# Antibody Fv design against a TRASH domain-containing protein

The target was a TRASH domain-containing protein from the PVC group.

Target sequence: MKILQLTAFLALSGSLLFTSSCGEAVSAKPYPLDTCLVSGEKLGEMGAPVVINHEGQEIKFCCKSCLPDFKEDPAKYLKKLTEKKD

Starting Fv (chains H: and L:, each numbered sequentially; target residues carry no prefix): VH: QVQLQQPGTDLVKPGASVKLSCKASGYTSKFVPIHWVKQRPGQGLEWIGNIALQKGYANQNEKFKNKATLTVDKSSSTAYMHLSSLTSEDSAVYYCAILRQISDYWGQGTTLTVSS VL: DIVMTQSQKFMSTSVGDRVSVTCKASQNVNNYLAWYQQKPGQSPKALIYSATKRHSGVPDRFTGSGSGTDFTLTISDVQSEDLTEYFCEQSYSEPWTFGGGTKLEIK

Folding the sequences together gives this model.
């Protein structure tokens, strides 16, 4: 569930919770834009947005056609999220 | 204005293959996909898949994975759909389309007849 | 695959009437639901997007409603050119799927 859960696995007494592990249980930071990170197209214009979790950050795309470009050079596109916050 | 140009008809024999074309003109984004839709009388509309015109990235309905192959020619702004091993079940009108929420553009459709 | 069901294949109506075409999704599609009109021998024409929003140039007698799984296209003050076929379509999940269609006929 929370980051505390993952780091406390060796803690202790438990017979309880965890083991695991897994990135899938960890909530991603919400995507802050209403446009596709790659194309700049408005989300929802071409069907339901494509959503991925990239290293704890939710990312949205207008369609699957943008995924290859993002995966080839994530840093190129992730700058759009940092510049907007700053 | 965006236009999608398709040949009007094609007549082919069972067992053959055909390559259907869809030429886009006017403004098109390199990320906006061209969709392909099949319409048989009485069967309604079926989504075959889509392909990004400039990048060639395709997504397809699993139902058509052994029937249809989507490609593009970037230099002519043309999307292609190759249909293989044709049977009478492939006789249909095939549309290409750009489907956006605020606006959509459809080709006029190609009527494919598979006949002995 | 998400199945889109239009339970009425044919509906009878008259010019000036109000008619409602229904569409049911087998799973939640949120508001990723479109309505198309198709006249014989023509390509589909988009009427409604996002379940409730009219495309540019579509007369205001066409109204979309619903969300989730149950959707309705309502045509108020039916005109003679409206006596044709209507399809719903979901774009929530691939493969995108269409309803079987509803043909409006003269009563």
């Amino acid at each position: 569930m929370k980051i505390l859960q993952l780091t406390a696995f060796l803690a202790l007494s438990g017979s309880l919770l965890f083991t695991s592990s897994c990135g899938e249980a960890v909530s991603a930071k919400p995507y802050p834009l209403d446009t596709c990170l790659v194309s700049g197209e408005k989300l929802g214009e071409m069907g339901a947005p494509v959503v991925i979790n990239h290293e704890g950050q939710e990312i949205k795309f207008c369609c699957k056609s943008c995924l290859p470009d993002f995966k080839e050079d994530p840093a190129k596109y992730l700058k759009k999220l940092t510049e907007k916050k700053d | 204005q965006v236009q999608l140009q398709q040949p009007g008809t094609d007549l082919v024999k069972p067992g053959a293959s055909v390559k259907l074309s869809c030429k886009a003109s006017g403004y098109t984004s390199k990320f906006v996909p061209i969709h392909w839709v099949k319409q048989r009388p009485g069967q309604g509309l079926e989504w075959i898949g889509n392909i990004a015109l400039q990048k060639g990235y395709a997504n397809q309905n699993e139902k058509f994975k052994n029937k249809a192959t989507l490609t593009v020619d970037k230099s002519s702004s043309t999307a292609y759909m190759h249909l293989s091993s044709l049977t009478s079940e492939d006789s249909a009108v095939y549309y290409c389309a750009i489907l956006r929420q605020i606006s959509d553009y459809w080709g006029q459709g190609t009527t494919l007849t598979v006949s002995s | 695959d998400i199945v889109m069901t239009q339970s009425q294949k044919f509906m009878s109506t008259s010019v000036g009437d109000r008619v409602s075409v229904t569409c049911k999704a087998s799973q939640n599609v949120n508001n990723y639901l479109a309505w198309y009109q198709q006249k014989p021998g023509q390509s589909p024409k988009a009427l409604i997007y996002s379940a409730t929003k009219r495309h540019s140039g579509v007369p205001d007698r066409f109204t979309g409603s619903g969300s989730g799984t149950d959707f309705t296209l309502t045509i108020s003050d039916v005109q003679s050119e409206d006596l044709t076929e209507y399809f719903c379509e979901q774009s929530y999940s691939e493969p995108w799927t269409f309803g079987g269609g509803t043909k409006l006929e003269i009563k």

All structures and outcomes here came from computation, and no affinity was measured.

## H:S29V/H:L99R

H:S29V/H:L99R was computed to be unfavorable. Both positions were peripheral before and after, with H:29 grazing the target's E41 and H:99 grazing E45 and M46. The new arginine formed no salt bridge with the nearby glutamate, and the contacts did not explain the loss.

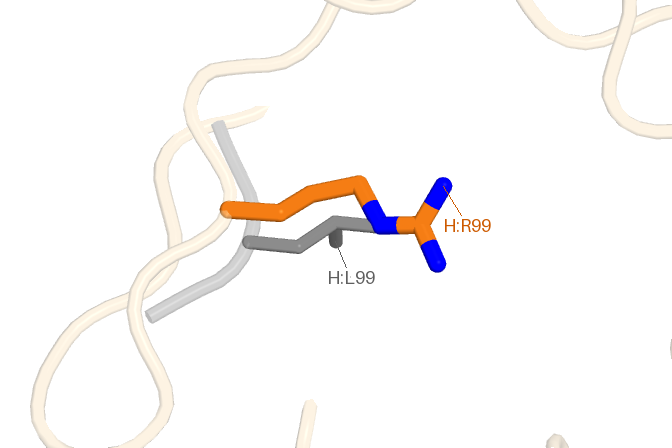
Close-up of H:L99R, with the old side chain gray and the new one orange; target residues, blue in these views, are too distant to appear here. These views use one predicted model apiece and draw its polar contacts as dashes; the text follows the consensus of the predictions, so the two can differ.

## H:Y57N/L:Y32T

H:Y57N/L:Y32T gave a large predicted loss. H:Y57 in CDR-H2 had rested against the helical residues S65 and P68 and hydrogen-bonded to D69. Asparagine kept P68 and bonded to the S65 backbone, but lost D69. In CDR-L1, L:Y32 had covered G47, A48 and P49, whereas threonine only brushed G47 and A48.

The H:K55 salt bridge to D69 and the L:S91 backbone hydrogen bond to A48 also disappeared. Small polar side chains probably could not replace the broad tyrosine rings, though either mutation could have dominated.

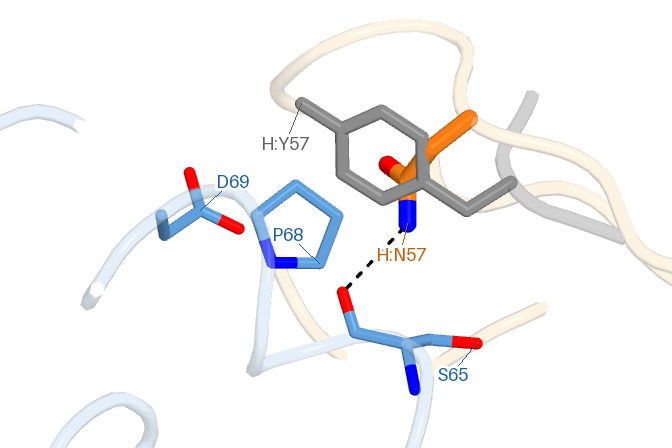
H:Y57N beside target residues S65, P68 and D69.

## H:F31I/H:L99F/H:R100Y/L:E94D

H:F31I/H:L99F/H:R100Y/L:E94D was predicted to impair binding. In CDR-H1, isoleucine kept the contact H:F31 had made with S39 but lost V38, while H:F99 remained marginal. In CDR-H3, H:Y100 lay against E41 and M46, giving up arginine's salt bridge to E41. L:D94 in CDR-L3 still paired with K64, with less packing. The lost charge pair was a plausible cause, but was not isolated.

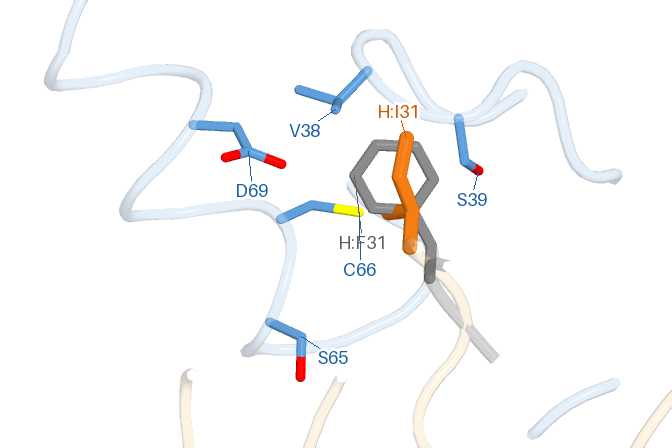
H:F31I with target residues V38, S39, S65, C66 and D69.

## H:F31G/H:I102L

A predicted loss followed H:F31G/H:I102L. Glycine removed the ring that had met V38 and S39, leaving only a faint contact with C63. In CDR-H3, leucine scarcely reached E45, against which H:I102 had been seated. Both changes thinned the packing, which likely accounted for the result.

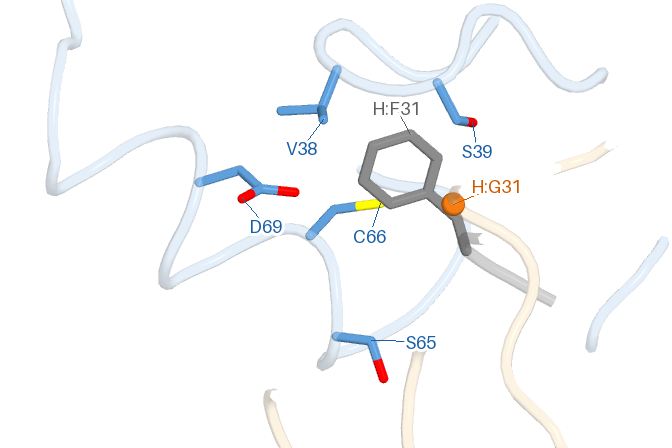
H:F31G with target residues V38, S39, S65, C66 and D69.

## L:Y32G/L:Y92Q

L:Y32G/L:Y92Q was computed to be strongly unfavorable. The candidate could not be placed reliably on the target, so its contacts were unknown. L:Y92 had only skimmed A48, while L:Y32 had covered G47 through P49. Loss of the L:Y32 ring was the likelier cause, since glycine and proline offer little side-chain chemistry and suit a flat partner.

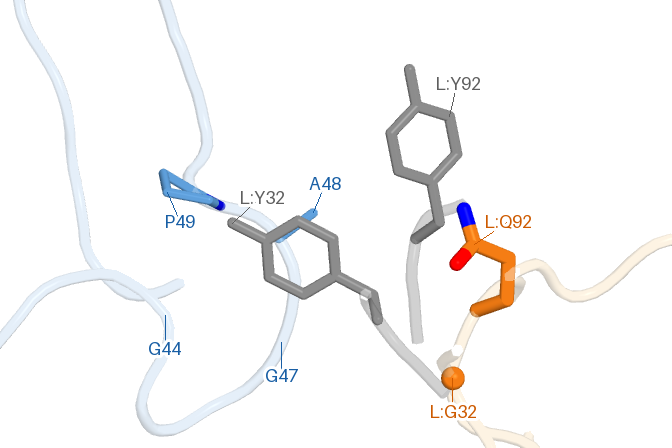
L:Y32G/L:Y92Q with target residues G44, G47, A48 and P49.

## H:A52D/H:I102T/H:D104N/L:E94D

H:A52D/H:I102T/H:D104N/L:E94D produced a predicted gain and became the template, the design on which further candidates were built. Threonine, branched like isoleucine but carrying a hydroxyl, stayed against E45 and added side-chain and backbone hydrogen bonds to it. L:D94 retained the K64 salt bridge, and neither H:D52 nor H:N104 made a lasting contact.

CDR-H1 also shifted: H:F31 left V38 and gained C62, C63 and S65, while H:V32 lost M46 and H:P33 lost C63. The E45 bonds may have helped, but no mutation could be credited alone.

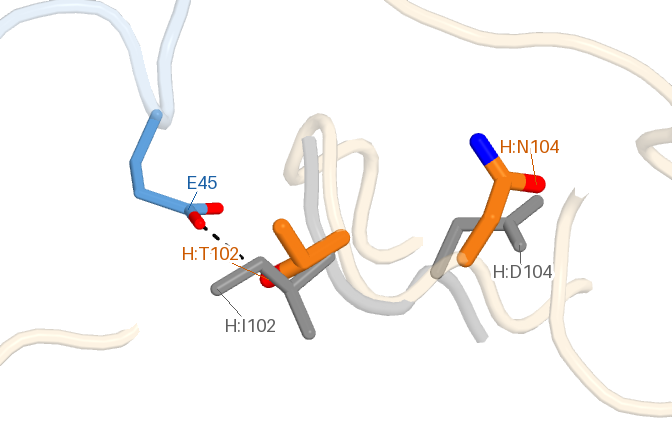
H:I102T/H:D104N with target residue E45.

## H:S29D/H:R100G/L:S91Q/L:D94T

H:S29D/H:R100G/L:S91Q/L:D94T was predicted to impair binding severely. In the template, H:S29 had hydrogen-bonded to E41, and H:R100 had formed salt bridges with E41 and E45. Glycine abolished those bridges, and H:D29, now sharing the charge of E41, lost contact. L:T94 reduced the K64 salt bridge to a hydrogen bond, while L:Q91 preserved the backbone bond to A48. Removing a positive charge and adding a negative one near this acidic loop probably cost the most.

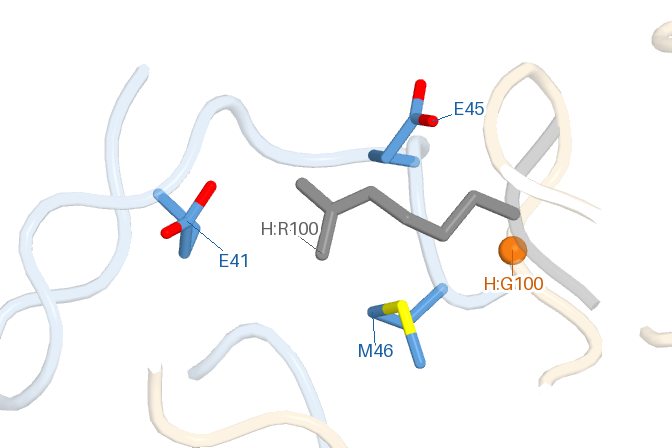
H:R100G with target residues E41, E45 and M46.

## H:F31V/H:A58V

H:F31V/H:A58V was computed to be favorable and was carried forward. Valine at H:31 kept M46 and C62 but gave up C63 and S65. H:D52 now met S65 and hydrogen-bonded to it, although the bonds from H:Y57 to D69 and H:N59 to S65 were lost. H:58 stayed off the target. The smaller side chain at H:31 may have made room for CDR-H2, but an indirect effect of H:V58 was also possible.

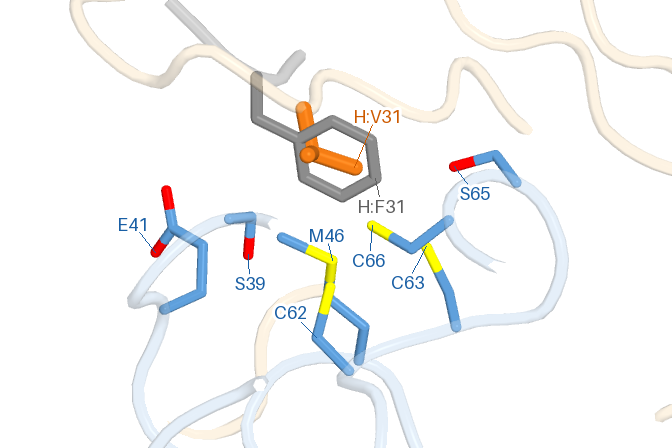
H:F31V with target residues S39, E41, M46, C62, C63, S65 and C66.

## H:P33L/H:S103G

With H:P33L/H:S103G came a predicted gain, making this candidate the template. Leucine kept proline's contact with M46 and extended to C63, a good hydrophobic match for these sulfur-containing residues. The backbones of H:K30 and H:V31 gained hydrogen bonds to E41, replacing the one from H:S29, and H:V31 left C62. Replacing proline may have let CDR-H1 settle differently. H:103 had no persistent contact in either form.

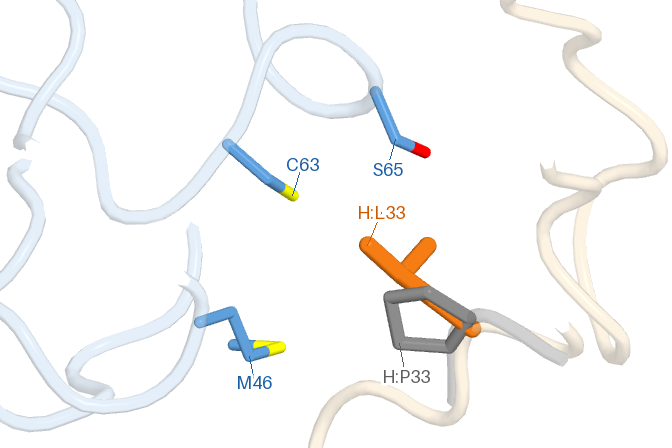
H:P33L with target residues M46, C63 and S65.

## H:Q54R/H:G103S

H:Q54R/H:G103S was computed to be neutral, so the template stood. Neither position engaged the target before or after. Restoring H:S103 at no evident cost suggested that H:P33L had driven the preceding gain.

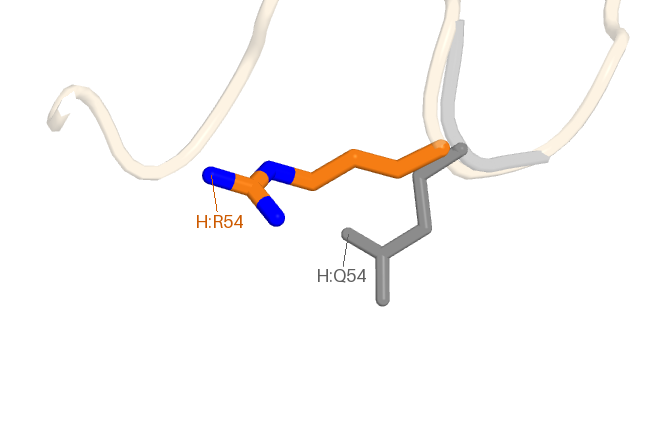
H:Q54R, with the old binder overlaid on the new pose and no target residue near enough to show.

## H:V31F/H:Y57D/H:N59Q/H:Q101R

A large predicted loss resulted from H:V31F/H:Y57D/H:N59Q/H:Q101R. Phenylalanine added contacts with C62, C63 and S65, but the H:30 and H:31 backbone bonds to E41 vanished. H:Q59 lay more fully against K64. H:D57 hardly reached S65 and P68 and lost the bond to D69, which a carboxylate would tend to repel. H:R101 kept a backbone bond with E45 but lost glutamine's bond to the G44 backbone and formed no salt bridge. The added packing apparently could not offset these losses.

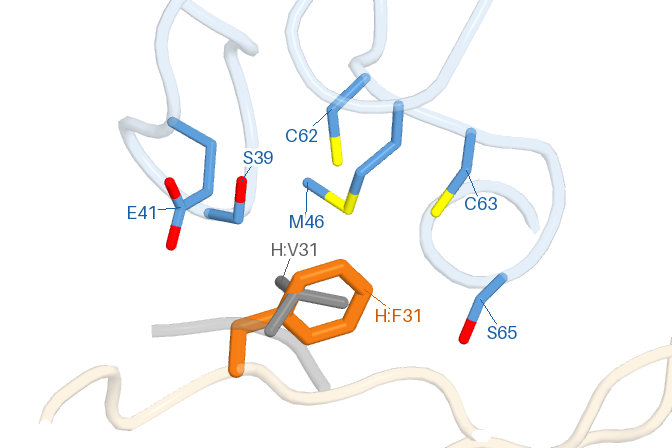
H:V31F with target residues S39, E41, M46, C62, C63 and S65.

## H:D52E/L:Y92F

Predicted binding was essentially unchanged by H:D52E/L:Y92F, which was not kept. Glutamate still touched S65 but lost the hydrogen bond, while H:N59 gained one to S65, perhaps compensating. Without its hydroxyl, the L:92 ring still only skimmed A48.

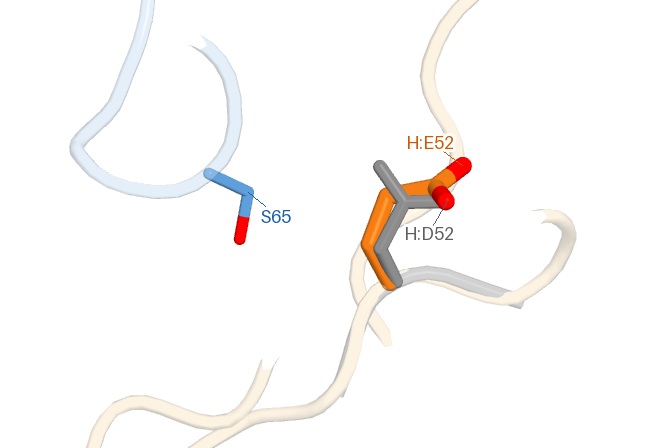
H:D52E beside target residue S65.

## H:D52A/H:Q54E

H:D52A/H:Q54E made no appreciable computed difference, and the template stayed. Alanine gave up the hydrogen bond and most of the contact with S65, and H:N59 again supplied a bond instead. H:54 remained away from the target, apparently tolerating either charge.

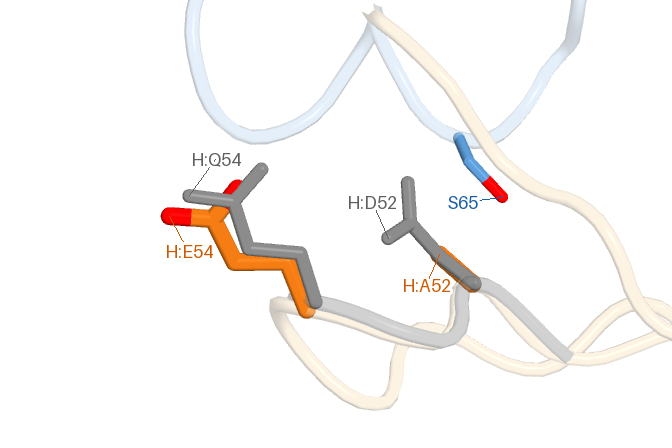
H:D52A/H:Q54E with target residue S65.

## L:Y92R/L:D94Y

L:Y92R/L:D94Y was predicted to be neutral and was not adopted. L:R92 remained at the edge of A48. L:Y94 exchanged the K64 salt bridge for packing against that lysine, and H:Y57 gained K64 while losing its bond to D69. A ring along the lysine's aliphatic chain could apparently stand in for the charge pair.

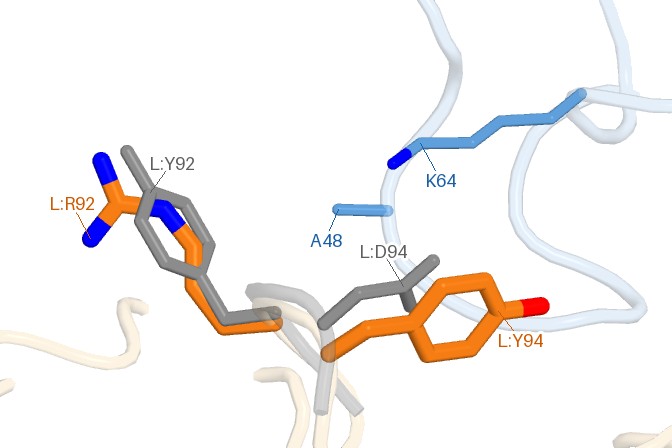
L:Y92R/L:D94Y with target residues A48 and K64.

## H:D52L/H:T102I

H:D52L/H:T102I brought neither a predicted gain nor a loss, leaving the template in place. Leucine touched S65, with H:N59 once more providing the hydrogen bond. H:I102 lost the hydroxyl bond to E45 but retained the packing and backbone bond, so the hydroxyl appeared dispensable here. At E41, H:S29 took over from the H:K30 and H:V31 backbones.

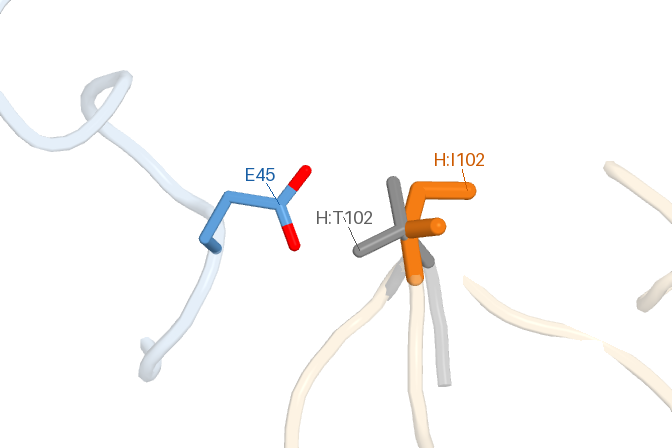
H:T102I beside target residue E45.

## Final design

The best design was the template established by H:P33L/H:S103G. Relative to the start, it carried H:F31V/H:P33L/H:A52D/H:A58V/H:I102T/H:S103G/H:D104N/L:E94D and showed a large predicted gain, with a confidently modelled interface.

Final sequence: VH: QVQLQQPGTDLVKPGASVKLSCKASGYTSKVVLIHWVKQRPGQGLEWIGNIDLQKGYVNQNEKFKNKATLTVDKSSSTAYMHLSSLTSEDSAVYYCAILRQTGNYWGQGTTLTVSS VL: DIVMTQSQKFMSTSVGDRVSVTCKASQNVNNYLAWYQQKPGQSPKALIYSATKRHSGVPDRFTGSGSGTDFTLTISDVQSEDLTEYFCEQSYSDPWTFGGGTKLEIK

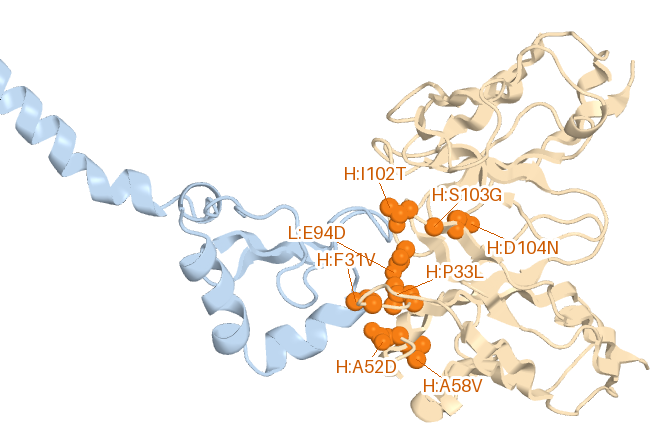
The final complex, with the target pale blue, the binder pale orange and side chains that differ from the start as orange spheres.

## What the target wanted

At the acidic loop, the predictions favored H:R100 pairing with E41 and E45, H:Q101 bonding to G44 and E45, and a β-branched residue at H:102. Around M46 and C63, they favored aliphatic side chains, with H:V31 and H:L33 accompanying backbone bonds from CDR-H1 to E41.

They also favored tyrosine on both flanks: H:Y57 over S65 and P68, beside the H:K55 salt bridge to D69, and L:Y32 over G47 through P49. L:W96 against M46 and G47 and the L:S91 backbone bond to A48 completed that side. K64 accepted an acid or a tyrosine at L:94, and H:52, H:54, H:103 and L:92 appeared tolerant.

The changes to avoid, although always tested alongside others, were shrinking H:Y57 or L:Y32, replacing H:R100, stripping the side chain from H:31, and putting acids next to E41 or D69.